The target was UPF0235 protein COU75_01020, from Candidatus Peregrinibacteria.

Target sequence: MLTDLKAEFRQKGTVQFYVRVRSGMAQTAVQSIMDDESVKIHVAAIPENGKANAELKRYLADEFGVTKEHIKMLSGASNRVKLIRVVRPHP

Starting minibinder sequence: SAAERLAEMERNAPSRTVRFVIRRAIKTLRRYFGVSDGDIVRVLEAALRDEEAFRDLAVLVHDYAVGVEEGYPPAEKEQLRRETEALVRRLLAA

A model of the two together, with the target as the first chain:
Amino acid sequence: MLTDLKAEFRQKGTVQFYVRVRSGMAQTAVQSIMDDESVKIHVAAIPENGKANAELKRYLADEFGVTKEHIKMLSGASNRVKLIRVVRPHP
Amino acid sequence: SAAERLAEMERNAPSRTVRFVIRRAIKTLRRYFGVSDGDIVRVLEAALRDEEAFRDLAVLVHDYAVGVEEGYPPAEKEQLRRETEALVRRLLAA
């Protein structure tokens, strides 16, 4: 489901998108791409002490083939809607 | 007119992401916060000059609209409303 975002990341070395998080779920996975192109993600972590944010970053890092420090949460750390940027350093 | 100015800001957005934020902000502030089109122009002009404020506005208007659509607890919607109003007030004063 992240095919277009991954293609943009590969082409440009960066991609930015909104995520709508639902925490406390059984598995961490993309559920849908919304009409406004935000990404609905279920997160298998409770929304406490940064656990849901950490699990979200782990999941996105795996999906984009980067390490967690390359997943930037630009805004919305305390919100269910978050602005995410994935970056790849140039050689 | 203010409405025409808002449409122009949306058309001239430098990226698809920024365009969607402008569109969502217009709809949410008009429908749920009763902000006049003239004040929405001022808010967006100020936010476009302040990257951090723009990102915060984007998250707040998205999250509030989602909260209405998906039925967030009333206390959570109220908190989002207060934060959005505070940011709008700050941007109007800028």

All structures and outcomes described here were computed rather than measured, and real binding may differ.

## Design 1: D63W

Binder Asp63, in helix 4, hydrogen-bonded to target Asn79 and the backbone of Arg80, and rested against Val81. The read on D63W was a large predicted loss in affinity. The tryptophan variant could not be placed on the target with confidence, leaving no new contacts to interpret. Plausibly, the bulky ring did not fit a site suited to a short hydrogen-bond acceptor. The starting design remained the incumbent, the best so far.

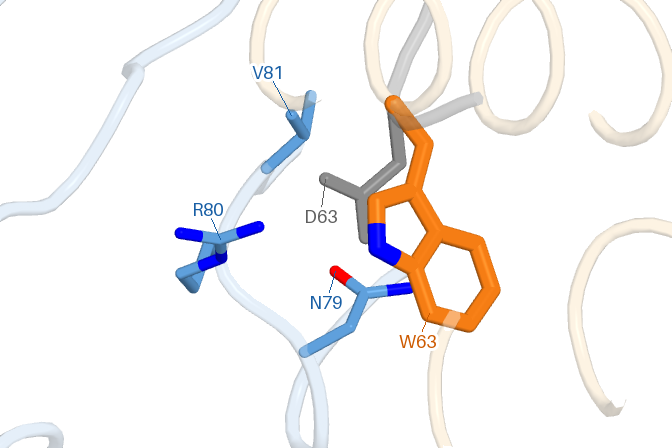
D63W beside target Asn79, Arg80 and Val81, with the old side chain gray, the new one orange and target residues blue. In every panel, a dashed line is a polar contact in that particular model; the discussion ignores those that don't recur across predictions.

## Design 2: H62K

Binder His62, in helix 4, lay against target Tyr18 and Val81 and hydrogen-bonded to Asp36. Introducing H62K gave a large improvement in predicted binding. Lysine kept the nonpolar contacts and formed a salt bridge with target Asp36, while binder Thr17 and Ala58 gained hydrogen bonds. Its hydrocarbon stem and charged tip probably suited a greasy patch bordered by an acid. H62K was carried forward.

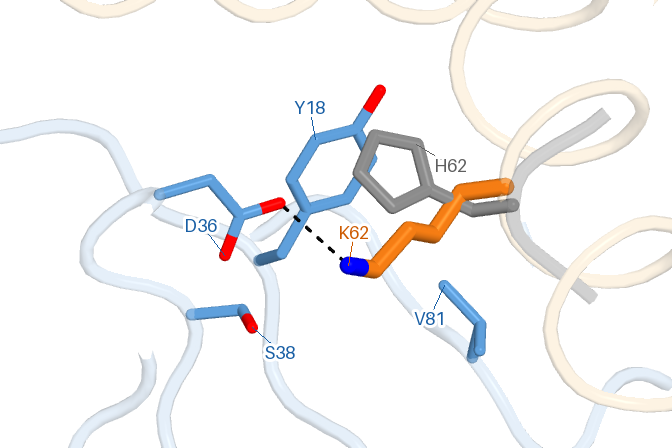
H62K with target Tyr18, Asp36, Ser38 and Val81.

## Design 3: A58I

Binder Ala58, in helix 4, touched target Tyr18 and made a backbone hydrogen bond to it. After A58I, the binder was predicted to hold the target more loosely than the incumbent did. Isoleucine still touched that tyrosine, but the hydrogen bond disappeared, as did the salt bridge from binder Arg16 to target Glu8. The branched side chain may have prevented the helix from approaching closely. Alanine stayed.

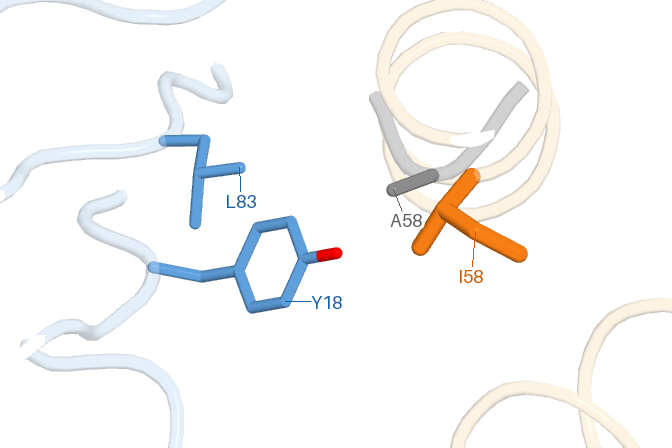
A58I with target Tyr18 and Leu83.

## Design 4: E76D

Binder Glu76, in helix 5, formed a salt bridge with target Arg80. For E76D, the prediction was a steep loss in affinity. Aspartate found no steady partner, and the binder shifted on the target, rearranging contacts along helices 2 and 4. The charge was unchanged, so the likely cause was reach: aspartate is shorter by a methylene group. The edit was dropped.

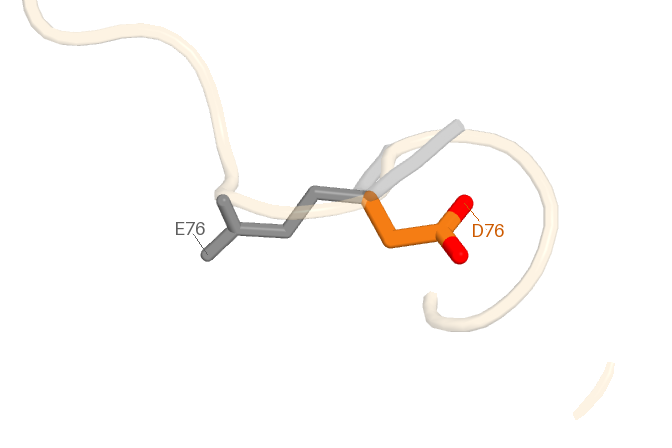
E76D, with the old binder overlaid on the new pose and no target residue near enough to draw.

## Design 5: Q79R

Binder Gln79, in helix 5, had no lasting contact with the target. Introducing Q79R improved the modelled binding. Arginine hydrogen-bonded to the backbone of target Ser78. Elsewhere, binder Thr17 and Val59 gained contact with target Tyr18, while Thr17 left target Gln16. The longer side chain probably let helix 5 reach a target loop that glutamine could not hold. Q79R joined H62K in the incumbent.

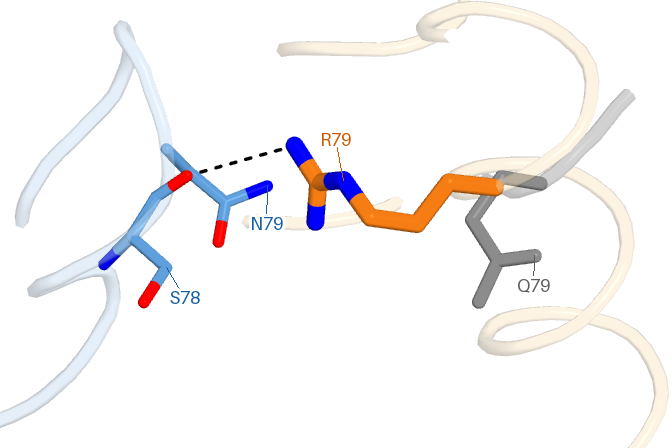
Q79R with target Ser78 and Asn79.

## Design 6: R55F/K62F/E70R

In helix 4, binder Arg55 lay on target Leu74 and Leu83, near the like charge of Arg85. Binder Lys62 touched target Tyr18 and Val81 and paired with Asp36, while binder Glu70 paired with target Arg20. After R55F/K62F/E70R, the predicted hold was far looser than the incumbent's.

The binder shifted, and both phenylalanines found surfaces to lie on, but the salt bridges at positions 62 and 70 were gone and binder Arg70 sat near positively charged target Lys40. Poorer charge pairing was a likely cause, although this design alone could not apportion blame. None of the edits was kept.

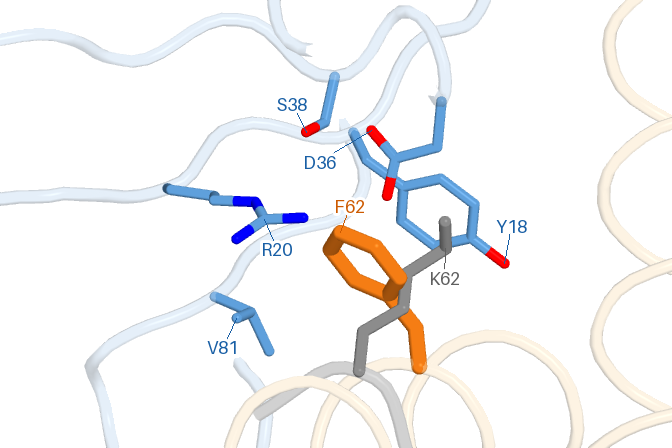
K62F with target Tyr18, Arg20, Asp36, Ser38 and Val81.

## Design 7: A58G

Binder Ala58 still rested against target Tyr18. The read on A58G was a predicted gain in affinity. Glycine only grazed the tyrosine, while binder Arg16 traded its salt bridge with target Glu37 for contacts with Leu5, Glu8 and the backbone of Gln16. Together with A58I, this suggested that less bulk here let the binder settle better, despite glycine's usual cost to a helix. A58G entered the incumbent.

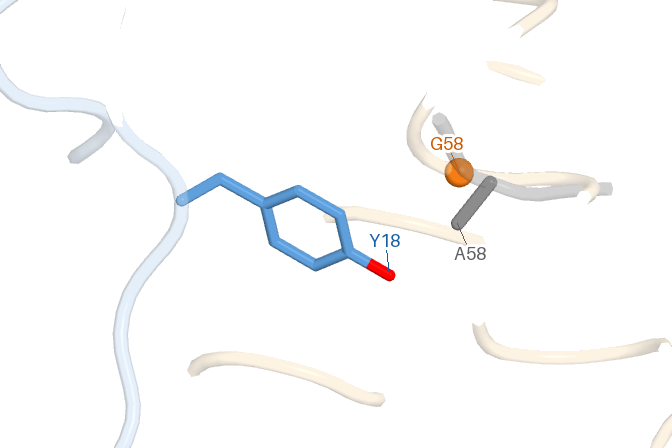
A58G with target Tyr18.

## Design 8: R55Y

Binder Arg55 lay across target Leu74 and Leu83 near Arg85, and its backbone now hydrogen-bonded to target Tyr18. Introducing R55Y produced no real shift in predicted binding. Tyrosine preserved the packing and the backbone bond, and replaced the like-charge encounter with a hydrogen bond to target Arg85. That repulsion had apparently cost little. The incumbent kept arginine.

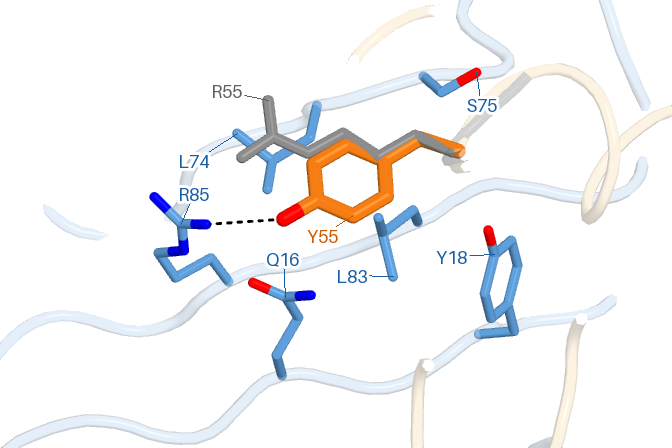
R55Y with target Tyr18, Leu74, Leu83 and Arg85.

## Design 9: V21A

Binder Val21, in helix 2, leaned on target Tyr18. After V21A, the binder was expected to hold on about as tightly as the incumbent. Alanine still reached the ring, and binder Arg16 switched its salt bridge from target Glu8 back to Glu37. Valine's extra bulk seemed to add little at this contact. The edit was not adopted.

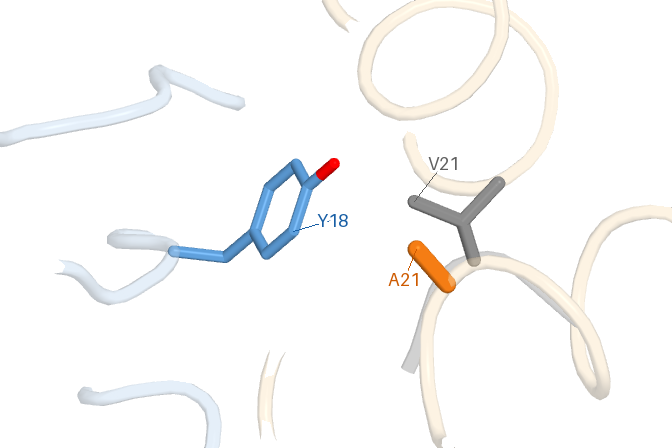
V21A with target Tyr18.

## Design 10: K62I

Binder Lys62 now touched target Met34 and Val81 while pairing with Asp36. The computed verdict on K62I was a large loss in affinity. Isoleucine sat against target Tyr18 and Val81 but offered nothing to Asp36, and binder Arg19 lost its salt bridge with target Glu37. Nonpolar contact alone apparently could not replace lysine's charged tip. Lysine was retained.

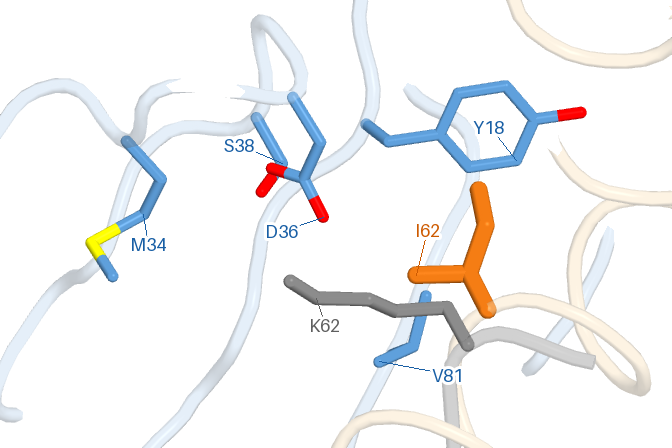
K62I with target Tyr18, Met34, Asp36 and Val81.

## Design 11: R55F

Binder Arg55, resting on target Leu74 and Leu83 close to Arg85, was changed to phenylalanine, this time alone. Introducing R55F left predicted binding about the same. The ring covered the same leucines, and the backbone bond to target Tyr18 survived. An aromatic ring and arginine's stem seemed to serve equally well, which pointed toward K62F, E70R or both as the trouble in design 6. The incumbent stood.

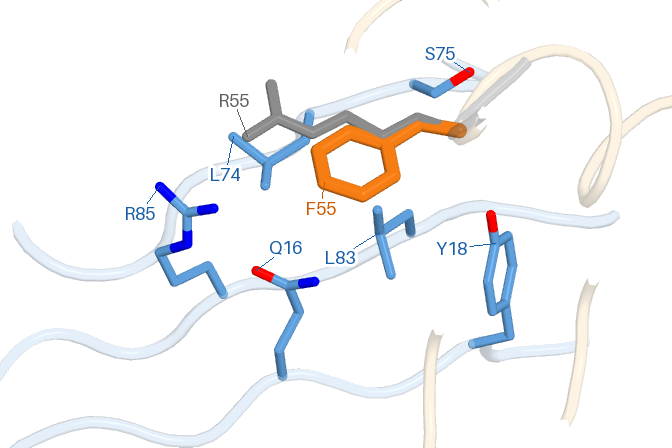
R55F with target Tyr18, Leu74, Leu83 and Arg85.

## Design 12: F20E

Binder Phe20, in helix 2, lay against target Tyr18, Asp36 and Ser38. After F20E, the modelled grip roughly matched the incumbent's. Glutamate touched only target Asp36, while binder Arg16 paired with target Glu37 and binder Lys62 regained target Tyr18. The contacts did not readily explain why losing a ring and placing an acid beside an acid was tolerated. Phenylalanine stayed.

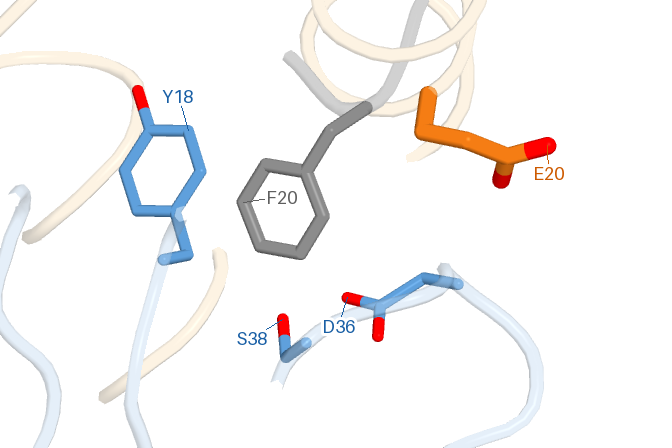
F20E with target Tyr18, Asp36 and Ser38.

## Design 13: K62Y

Binder Lys62 bridged to target Asp36 and lay along Met34 and Val81. The read on K62Y was a sharp fall in expected affinity. Tyrosine contacted target Tyr18, Arg20, Ser38 and Val81 and hydrogen-bonded to Ser38, but the salt bridge was lost. As with isoleucine, the missing positive charge was the likely reason, and a broader footprint did not compensate. The edit was discarded.

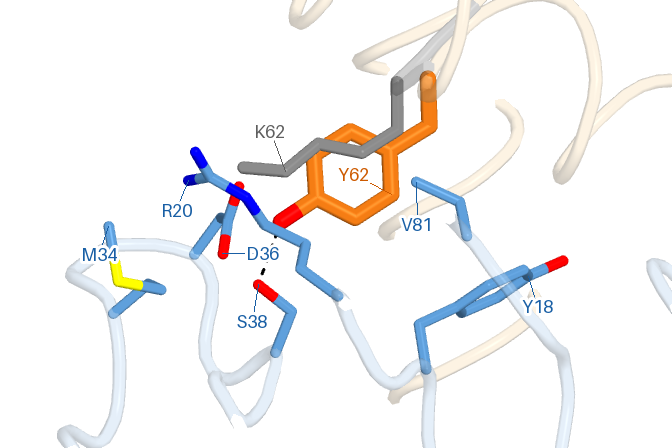
K62Y with target Tyr18, Arg20, Asp36, Ser38 and Val81.

## Design 14: G58A/D63E/V66Q

In helix 4, binder Gly58 and Val66 just brushed target Tyr18 and Arg20, respectively, while binder Asp63 hydrogen-bonded to target Asn79 and touched Val81. Introducing G58A/D63E/V66Q brought a large decline in predicted binding.

Alanine rested on target Tyr18, and glutamine skimmed target Arg20 and Met34. Binder Glu63 gave up target Asn79 for a salt bridge with Arg80 and hydrogen bonds to the nearby target backbone. Renewed bulk at position 58 and the lost Asn79 bond may both have mattered, but the effects could not be separated. The incumbent was unchanged.

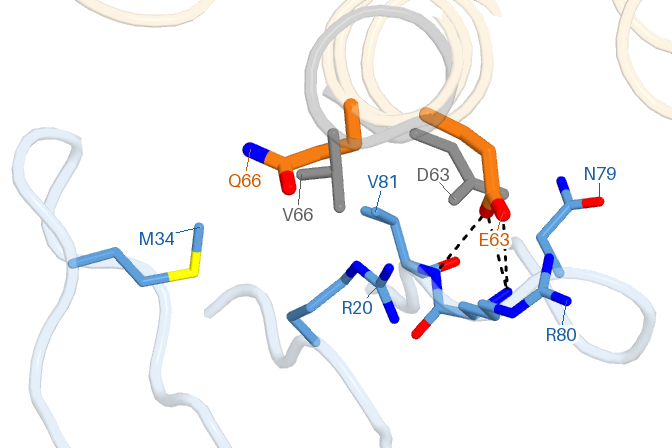
D63E/V66Q with target Arg20, Met34, Asn79, Arg80 and Val81.

## Design 15: T17V/R24N/E52Q

In helix 2, binder Thr17 touched target Gln16 and Tyr18, and binder Arg24 formed a salt bridge with target Asp36. Binder Glu52, in helix 4, had no stable partner on the target. After T17V/R24N/E52Q, the binder was predicted to hold on more tightly than the incumbent did.

Valine lay against target Gln16 and Leu83, asparagine hydrogen-bonded to target Asp36, and glutamine bonded to the backbone of target Leu74. Binder Arg16 also reached target Phe17. The added nonpolar contact and backbone bond could each have helped, but no edit was tested alone. All three were carried forward.

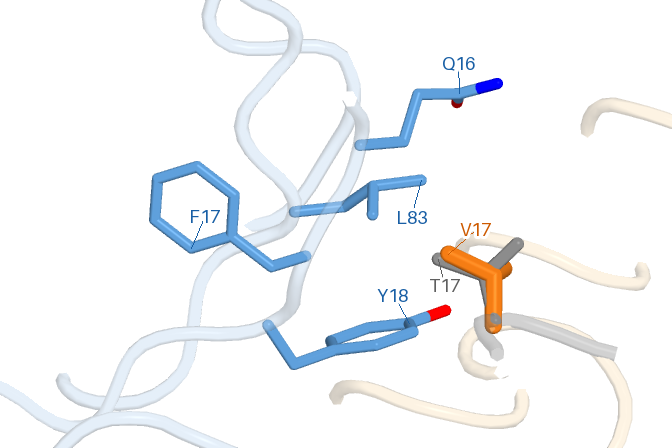
T17V with target Gln16, Phe17, Tyr18 and Leu83.

## Design 16: D63F

Binder Asp63 still hydrogen-bonded to target Asn79 and touched Val81. For D63F, the prediction was a heavy loss in affinity. Phenylalanine spread over target Asn79, Arg80 and Val81 but could not supply the hydrogen bond, and a new one from binder Arg79 to target Asn79 did not make up the difference. Like D63W, this suggested a preference for a small polar group. Aspartate was kept.

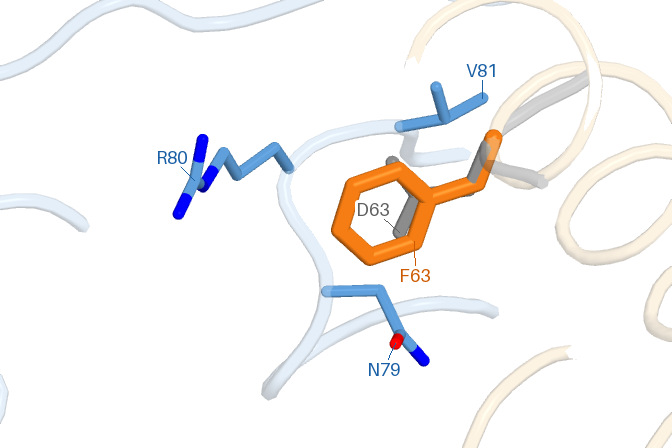
D63F with target Asn79, Arg80 and Val81.

## Design 17: F20K

Binder Phe20 covered target Tyr18, Asp36 and Ser38. Introducing F20K caused a steep decline in computed binding. Lysine hydrogen-bonded to the backbone of target Asp36 and paired with Glu37, while binder Arg16 lost contacts with target Leu5, Gln16 and Phe17. Losing the ring was an incomplete explanation, since F20E had been tolerated in an earlier incumbent. Another positive charge among binder Arg16, Arg19 and Arg23 may have unsettled helix 2. The edit was dropped.

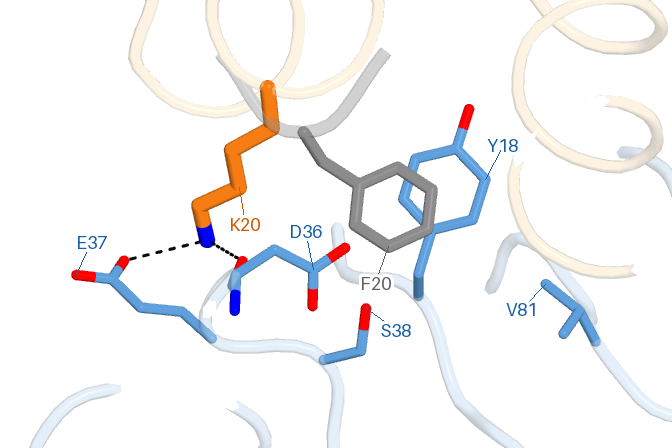
F20K with target Tyr18, Asp36, Glu37 and Ser38.

## The best design and the target's preferences

Design 15 was the best overall. It carried T17V/R24N/E52Q/A58G/H62K/Q79R and was predicted to bind far better than the start, with a confidently modelled interface.

Final sequence: SAAERLAEMERNAPSRVVRFVIRNAIKTLRRYFGVSDGDIVRVLEAALRDEQAFRDLGVLVKDYAVGVEEGYPPAEKERLRRETEALVRRLLAA

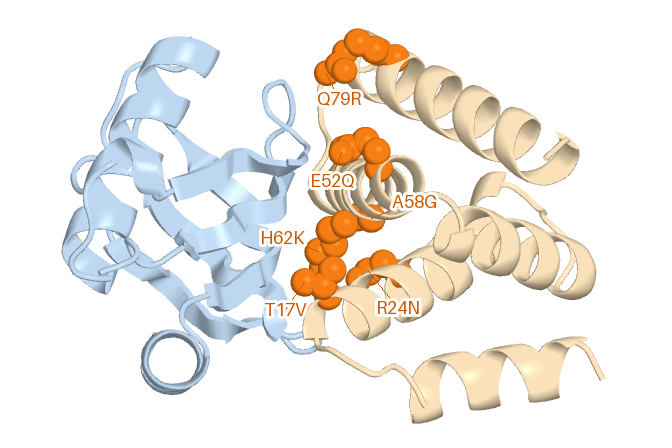
The whole final complex, with the target pale blue, the binder pale orange and side chains that differ from the start as orange spheres.

The predictions favored polar side chains of suitable length and charge at the positions carrying the interface: binder Lys62 for target Asp36, binder Asp63 for target Asn79, and binder Glu76 for target Arg80. They also favored arginine at binder position 79, reaching the backbone of target Ser78, and glycine at 58, leaving room for target Tyr18. Binder Val17, Asn24 and Gln52 were favored as a set. Binder Glu70 paired with target Arg20 and Arg22, though its contribution was never isolated.

Other binder positions were more forgiving: 55 accepted arginine, tyrosine or phenylalanine, 21 valine or alanine, and 20 phenylalanine or glutamate. The predictions argued against uncharged residues at 62, aromatic rings at 63, a shorter acid at 76, added bulk at 58 and lysine at 20.